Design review of a nanobody against bacterial arsenate reductase

The target was a bacterial arsenate reductase, an enzyme that converts arsenate to arsenite. The site combined a helical stretch, a nearby strand and their flanking loops, offering alanines and leucines among charged and polar residues.

Target sequence: MAATLYGFRSCDMVRNAIKWLDANGVAYTFFDYRKDALDPAVVDDWFARADWELVFNRNSTTFKELPEQQKVGIDAQRAKQMMLAETNLIKRPVLDTGDQLLLGFKAANWATALGK

Starting nanobody sequence: QVQLQESGGGLVQPGGSLRLSCAASGFTFIDHYMYWVRQAPEKGLEWVSTITKGEGITYYKDSVKGRFTVSRDNAKNTLYLQMNSLKPEDAAQYYCAKLDYYGGIFSINSLSRGQGTQVTVSS

Predicted complex (target, then binder):
């Protein structure tokens, strides 16, 4: 199956990932989750494979500016709801190759994972 | 040293039940996602089920949903898989596994696994 790259094109890390994938001949489909809503089942699949805390972007300004009462007691279900409502709370980019899930772009790590 | 030791496999007829156990040591069990994966002859590793850290939210491959139940006993550092209504296509070596996260890459092939326990389903 072809890989799917999730993110939005105005993000520098997403643009760098696209440039790297193209330069290395990796086939992928781009899914812009600012243009089309993520299927909740896709988030369930990510959380089944990776610790949800690694997919949930607590480092974003969007998260840091939330009221304190919304930041306490977050579990996987709550994080999913928050990510679907606010895409800035999603780690970016995400590359799903079918048998691997790559969170965040780092050229050296992606080269190793994808055999490039 | 991480150790995962699976048990409870065996031979059952279609429609039968088995309960797999996995004794875990060498890491803080309650803080880790735990996985069941399986491998049939001449096939790759296949994800079966996940239970998240703590009291655990459970996830299942569609083909086993409603038939298999993953659970954990954090006091005993033990992972379980209750398998009901077993089908011939469920026959495989079953592995208990934990994720070793490195560099933002998550792969079924990089999970730390035990030696496995064989499940055989035949009439």
């Amino acid at each position: 199956m072809a890989a799917t790259l999730y993110g939005f094109r105005s993000c520098d890390m997403v643009r760098n990932a696209i440039k790297w994938l193209d330069a290395n001949g990796v086939a992928y489909t781009f899914f812009d989750y600012r243009k089309d809503a993520l299927d909740p089942a896709v988030v369930d699949d990510w959380f089944a494979r990776a610790d949800w805390e690694l997919v949930f972007n607590r480092n974003s300004t969007t998260f840091k500016e939330l009221p304190e009462q919304q930041k306490v007691g977050i579990d996987a279900q709550r994080a999913k709801q928050m990510m679907l409502a606010e895409t800035n709370l999603i780690k970016r980019p995400v590359l799903d190759t079918g048998d691997q899930l790559l969170l965040g772009f780092k050229a050296a790590n992606w080269a190793t994972a994808l055999g490039k | 040293q991480v150790q995962l030791q699976e048990s409870g496999g065996g031979l059952v007829q279609p429609g039968g039940s088995l309960r797999l156990s996995c004794a875990a040591s060498g890491f803080t069990f309650i803080d880790h996602y735990m996985y069941w994966v399986r491998q049939a002859p001449e096939k790759g590793l296949e994800w079966v089920s996940t239970i998240t850290k703590g009291e655990g939210i459970t996830y299942y491959k569609d083909s086993v949903k409603g038939r298999f139940t993953v659970s954990r006993d954090n006091a005993k550092n033990t992972l379980y898989l209750q398998m009901n209504s077993l089908k011939p296509e469920d026959a495989a070596q079953y592995y208990c596994a934990k994720l070793d996260y490195y560099g933002g890459i998550f792969s079924i092939n990089s999970l730390s696994r035990g030696q496995g326990t064989q499940v055989t389903v035949s009439s």

Residues are numbered sequentially along each chain, not by an antibody scheme. All structures and binding outcomes here came from prediction, and none was measured.

At the start, the binder's CDR1, CDR2 and framework met the target between F47 and E53, while CDR3 reached target L54 and lay along the strand from L101 to L103. Each round made one mutation in the working design, meaning the best binder so far, and was compared with it.

Round 1 made S107W in CDR3, where the serine rested against target Q100. With the tryptophan, affinity was predicted to fall, and the serine stayed. The variant could not be placed reliably, so a lack of room for the large ring is only a guess.

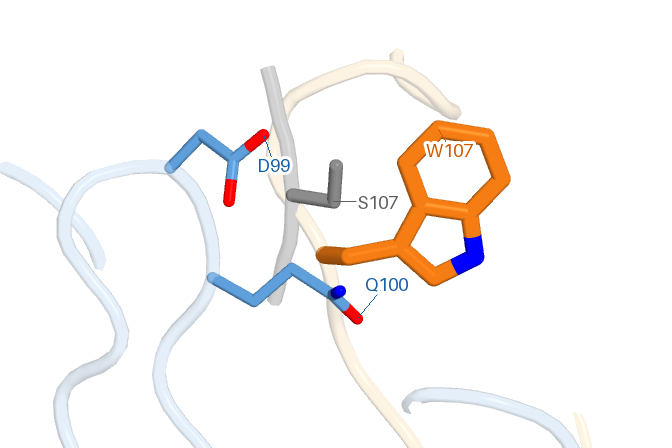
S107W overlaid on the earlier pose near target D99 and Q100, with the old side chain gray, the new one orange and target residues blue. Only one of the repeated predictions is pictured each time, with dashes for its possible hydrogen bonds; some don't hold up in repeat predictions, and the text doesn't count them.

Round 2 tried Y33H in CDR1. The tyrosine lay against target A50 and D51 and hydrogen bonded to the backbone of W52. With histidine there, the binder was expected to trail the working design badly. No dependable pose emerged, but the shorter histidine may have been unable to supply the same packing and hydrogen bond.

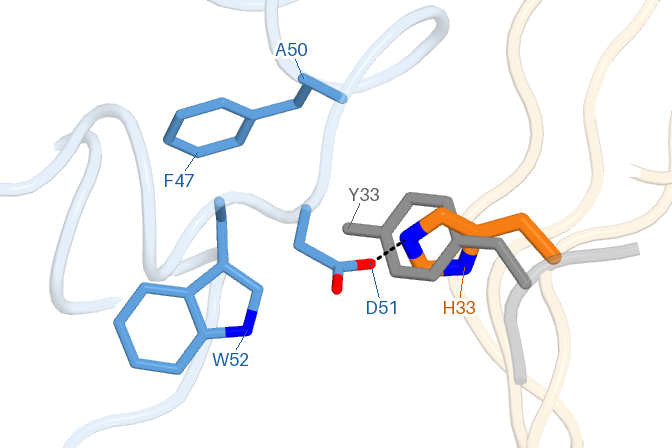
Y33H with target F47, A50, D51 and W52.

Round 3 introduced N109R in CDR3, where the asparagine only grazed target D99. The variant showed essentially unchanged predicted binding and was not kept. The arginine formed a salt bridge with D99, whose benefit may have been offset by the cost of desolvating and ordering a long, charged side chain.

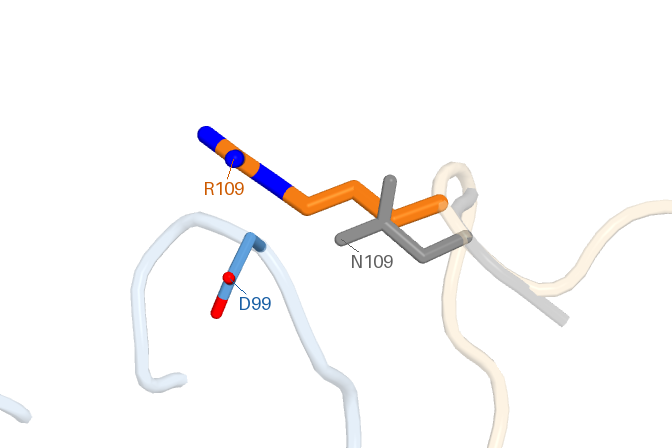
N109R with target D99.

Round 4 made I105Y in CDR3, replacing an isoleucine that touched target L102, N109 and A113. The computed verdict was strongly stabilizing for binding, and the variant became the working design. The pose shifted, with the tyrosine lying against target G104, F105 and K106. Binder W47 gained contact with target R49, binder L99 met target L54, and the backbone of binder G104 hydrogen bonded to target K91. In exchange, binder Y33 lost target A50 and W52, and binder Y35 lost its hydrogen bond to target R49. The broad ring probably suited the flat surface around the target's glycine, though the gain may have come from the whole rearrangement.

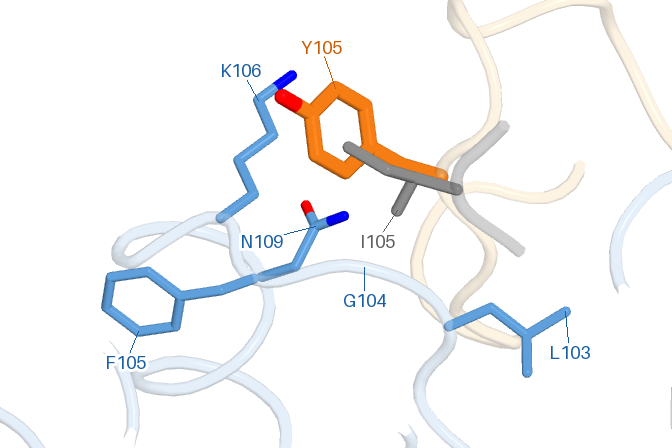
I105Y, with the old binder overlaid on the new pose, near target G104, F105 and K106.

Round 5 tested S107N, with the serine now resting on target N109. Carrying the asparagine, the binder was predicted to lose much of its affinity. Its position was too uncertain to assign contacts, although the amide may have been too bulky here.

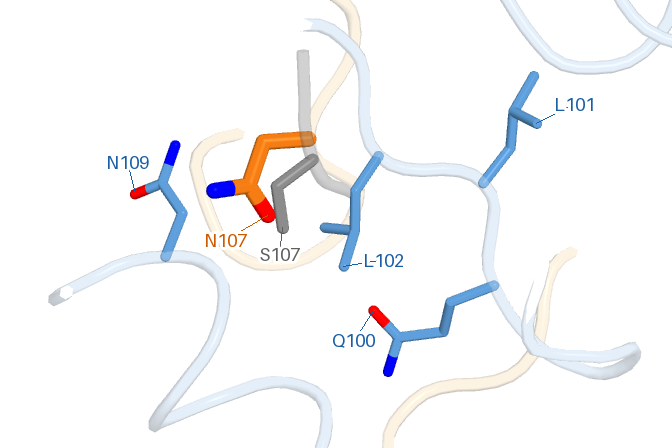
S107N overlaid on the earlier pose, with target Q100, L101, L102 and N109.

Round 6 made I108L in CDR3, where the isoleucine leaned on target Q100. With leucine included, the binder was expected to outbind the working design, and the mutation was carried forward alongside I105Y. The leucine kept that contact and added a hydrogen bond from its backbone to Q100, while binder N109 lost its own bond to that residue. Moving the side-chain branch away from the backbone may have let the loop settle closer.

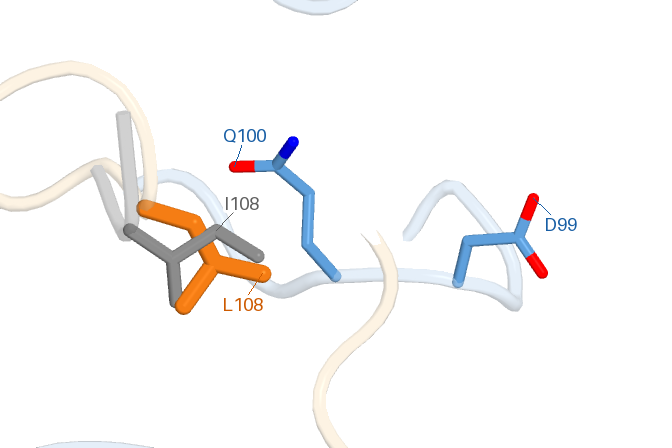
I108L with target D99 and Q100.

Round 7 tried G104D in CDR3, at the glycine whose backbone bonded to target K91. The variant showed far poorer predicted binding. The aspartate made a salt bridge with target K106 in place of that bond. Binder Y105 left target G104 and F105 for target N109 and W110, and binder N109 lost target T112. The new charge pair apparently could not make up for displacing the tyrosine and losing the backbone bond.

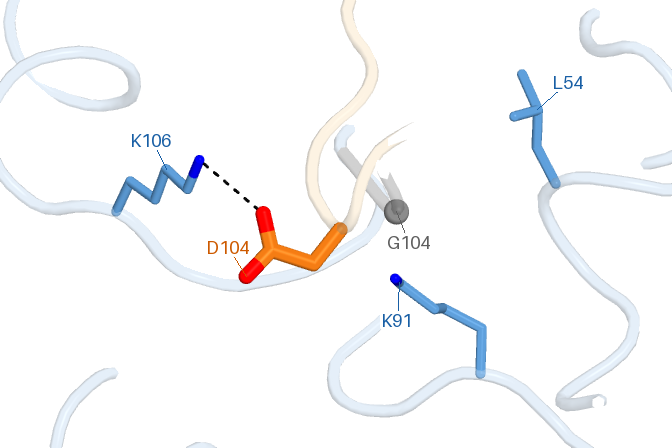
G104D with target L54, K91 and K106.

Round 8 repeated S107N, now with I108L present and the serine still against target N109. The mutation was again predicted to be severely destabilizing for binding. It gave no trustworthy pose, and the neighboring leucine had evidently not made asparagine acceptable.

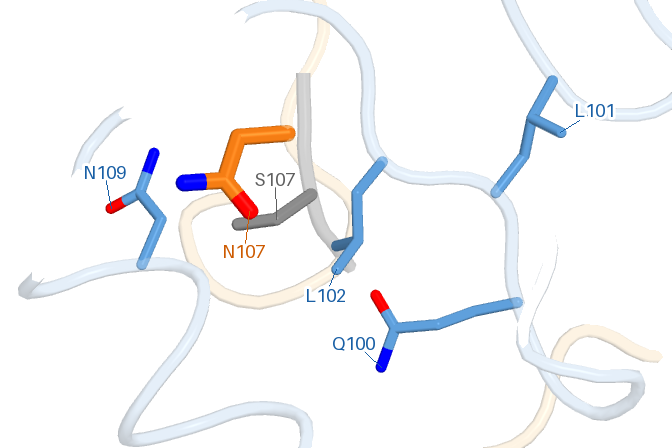
S107N superimposed on the earlier pose, beside target Q100, L101, L102 and N109.

Round 9 made S107D at the same serine beside target N109. With aspartate there, modelled affinity dropped steeply. The new side chain touched and hydrogen bonded to target Q100, and the pose shifted. Starting contacts returned, including binder Y33 with target A50 and binder Y35 with target R49, while those that binder W47, L99 and G104 had gained in round 4 disappeared. Since tryptophan, asparagine and aspartate had all fared worse, serine's small size probably mattered.

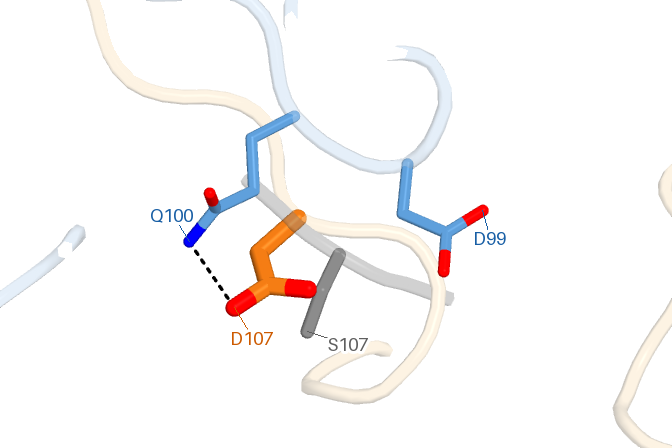
S107D, with the old binder overlaid on the new pose, near target D99 and Q100.

Round 10 introduced F106N in CDR3. The phenylalanine sat against target A50, L54 and L103, and its backbone, originally hydrogen bonded to that of target L101, now paired with that of L103. With asparagine in its place, the binder was expected to fall far short of the working design. No clear binding mode was found. A small polar amide was presumably a poor match for this hydrophobic patch.

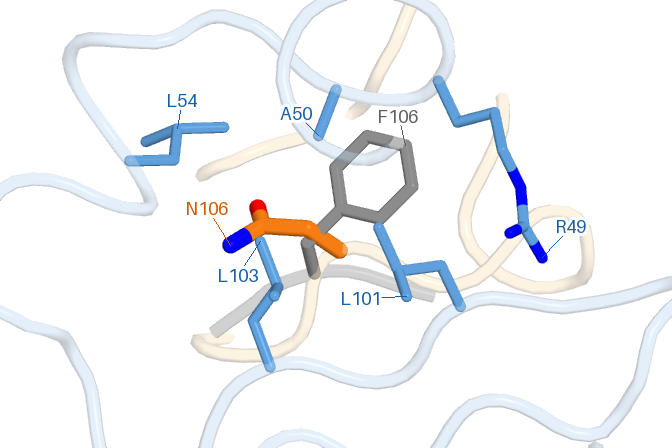
F106N with target A50, L54 and L103.

Round 11 tried F106M, replacing the same ring on target A50, L54 and L103. The variant showed much weaker predicted binding, and its placement was unresolved. Methionine is hydrophobic but flexible, which suggested that nonpolar character alone was not enough.

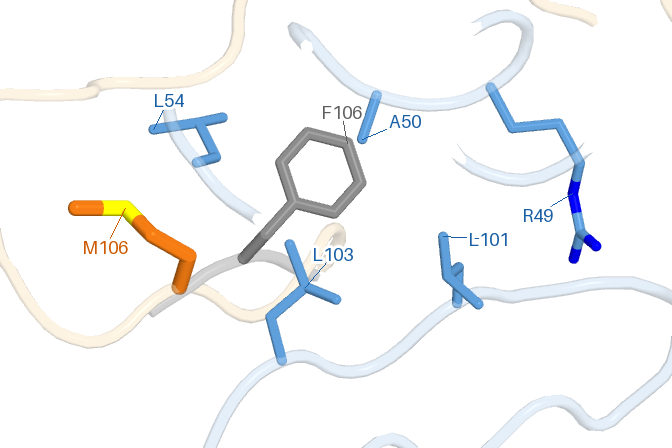
F106M with target A50, L54 and L103.

Round 12 made L108S, where the leucine touched target Q100 and bonded to it through the backbone. This was computed to be heavily destabilizing for binding, and the complex had no well-defined arrangement. Serine has the same backbone groups to offer, so the leucine side chain probably contributed packing or helped shape the loop.

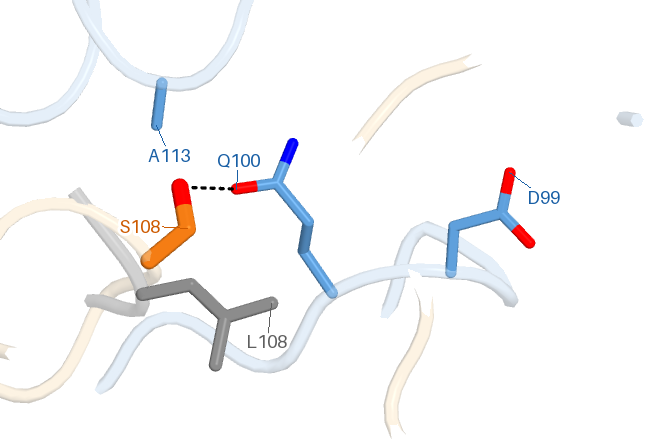
L108S with target D99, Q100 and A113.

Round 13 tested N109I, at a binder asparagine that now lay against target T112. With isoleucine, affinity was predicted to fall sharply. The new residue kept T112 and also reached target A113, so the contacts did not explain the loss.

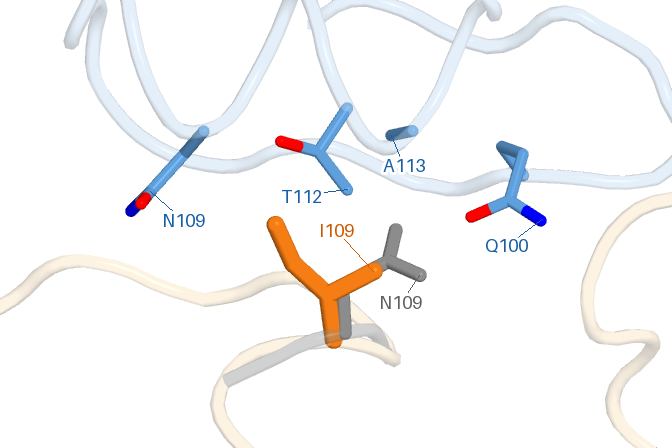
N109I with target Q100, N109, T112 and A113.

Round 14 made L99G in CDR3, where the leucine met target L54. As long as glycine occupied that position, the binder was expected to underperform the working design by a wide margin. The glycine made no lasting contact with the target, and the pose moved. Binder Y33 and Y35 recovered their starting contacts, but binder W47, G104 and F106 lost target R49, K91 and L54, respectively. The leucine seemed to brace the pose that had arrived with I105Y.

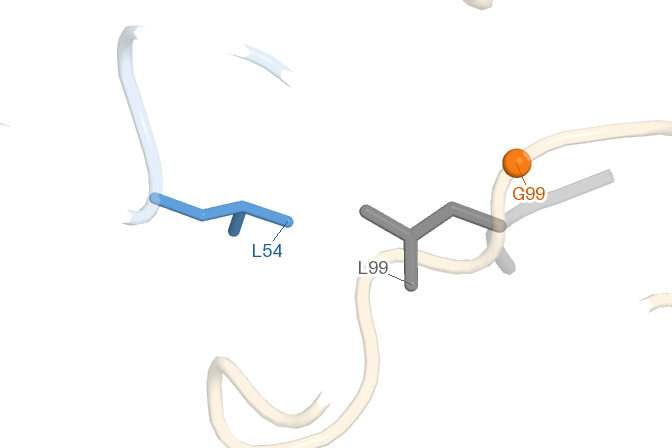
L99G with target L54.

Round 15 tried F106I at the phenylalanine covering target A50, L54 and L103. The variant showed far poorer modelled binding and could not be positioned with any certainty. Isoleucine, shorter and branched near the backbone, probably could not span the patch as the ring did.

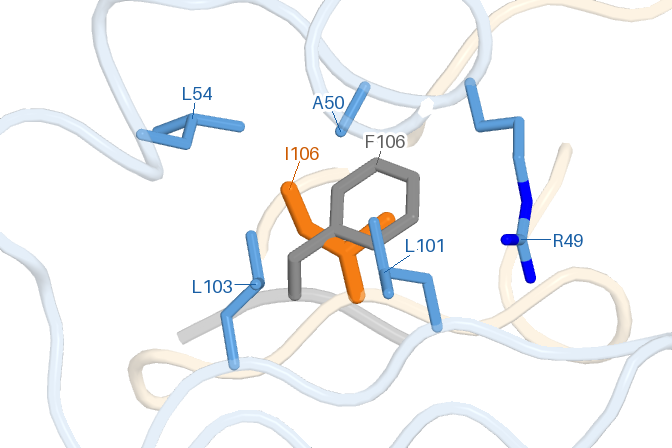
F106I with target A50, L54 and L103.

Round 16 made F106S, again at the contact with target A50, L54 and L103. The predicted effect on binding was strongly destabilizing. There was no reliable structure to inspect, but serine would likely leave those nonpolar residues uncovered.

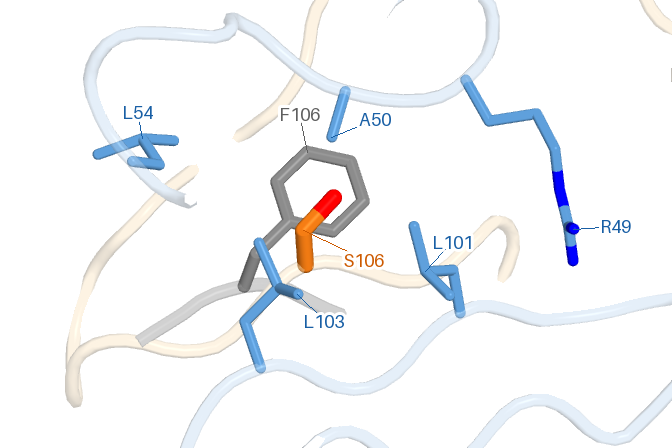
F106S with target A50, L54 and L103.

Round 17 introduced F106V in place of the ring against target A50, L54 and L103. With valine, affinity was expected to drop greatly, and the pose was again uncertain. Both polar and aliphatic replacements had fared badly, pointing to a need for phenylalanine's size and flat shape.

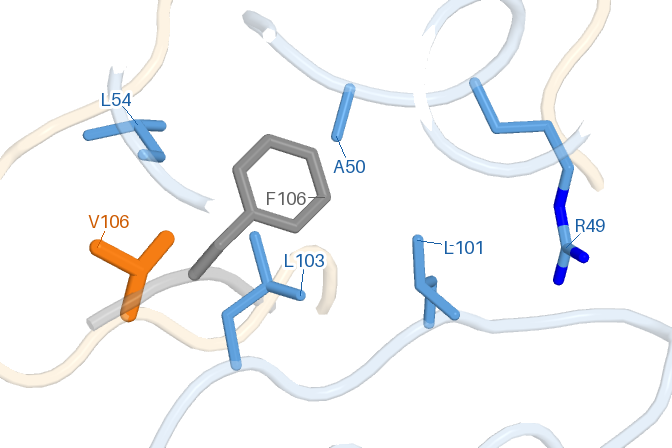
F106V with target A50, L54 and L103.

The best design overall was the one from round 6, carrying I105Y and I108L. It was predicted to bind far better than the starting nanobody, and its interface was modelled with confidence.

Final nanobody sequence: QVQLQESGGGLVQPGGSLRLSCAASGFTFIDHYMYWVRQAPEKGLEWVSTITKGEGITYYKDSVKGRFTVSRDNAKNTLYLQMNSLKPEDAAQYYCAKLDYYGGYFSLNSLSRGQGTQVTVSS

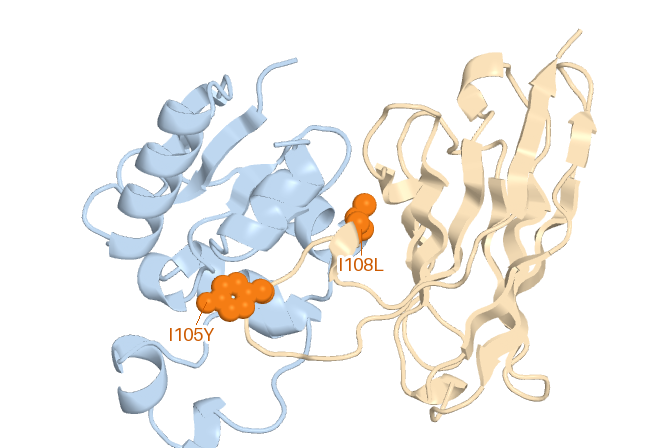
The whole final complex, with the target pale blue, the binder pale orange and the side chains changed by I105Y and I108L as orange spheres.

The predictions favored an interface carried largely by CDR3. Its preferred residues were phenylalanine at 106 over target A50, L54 and L103, tyrosine at 105 against the target loop from G104 to K106, and leucines at 99 and 108 against target L54 and Q100, respectively. Small residues suited the positions between them, with binder G104 bonding to target K91 and binder S107 beside target N109. Outside CDR3, tyrosine was much preferred to histidine at binder position 33, though this was tested only in the starting pose. Binder W47, T50 and Y59 around target A48, and the salt bridge from binder K53 to target E53, completed much of the interface but were never varied.

The predictions argued against replacing binder F106 with polar or aliphatic residues, enlarging G104 or S107, trimming L99 or L108, and putting isoleucine at 109. Neither added salt bridge improved predicted binding, so the designs most favored were those that preserved the aromatic and leucine contacts and the backbone hydrogen bonds around them.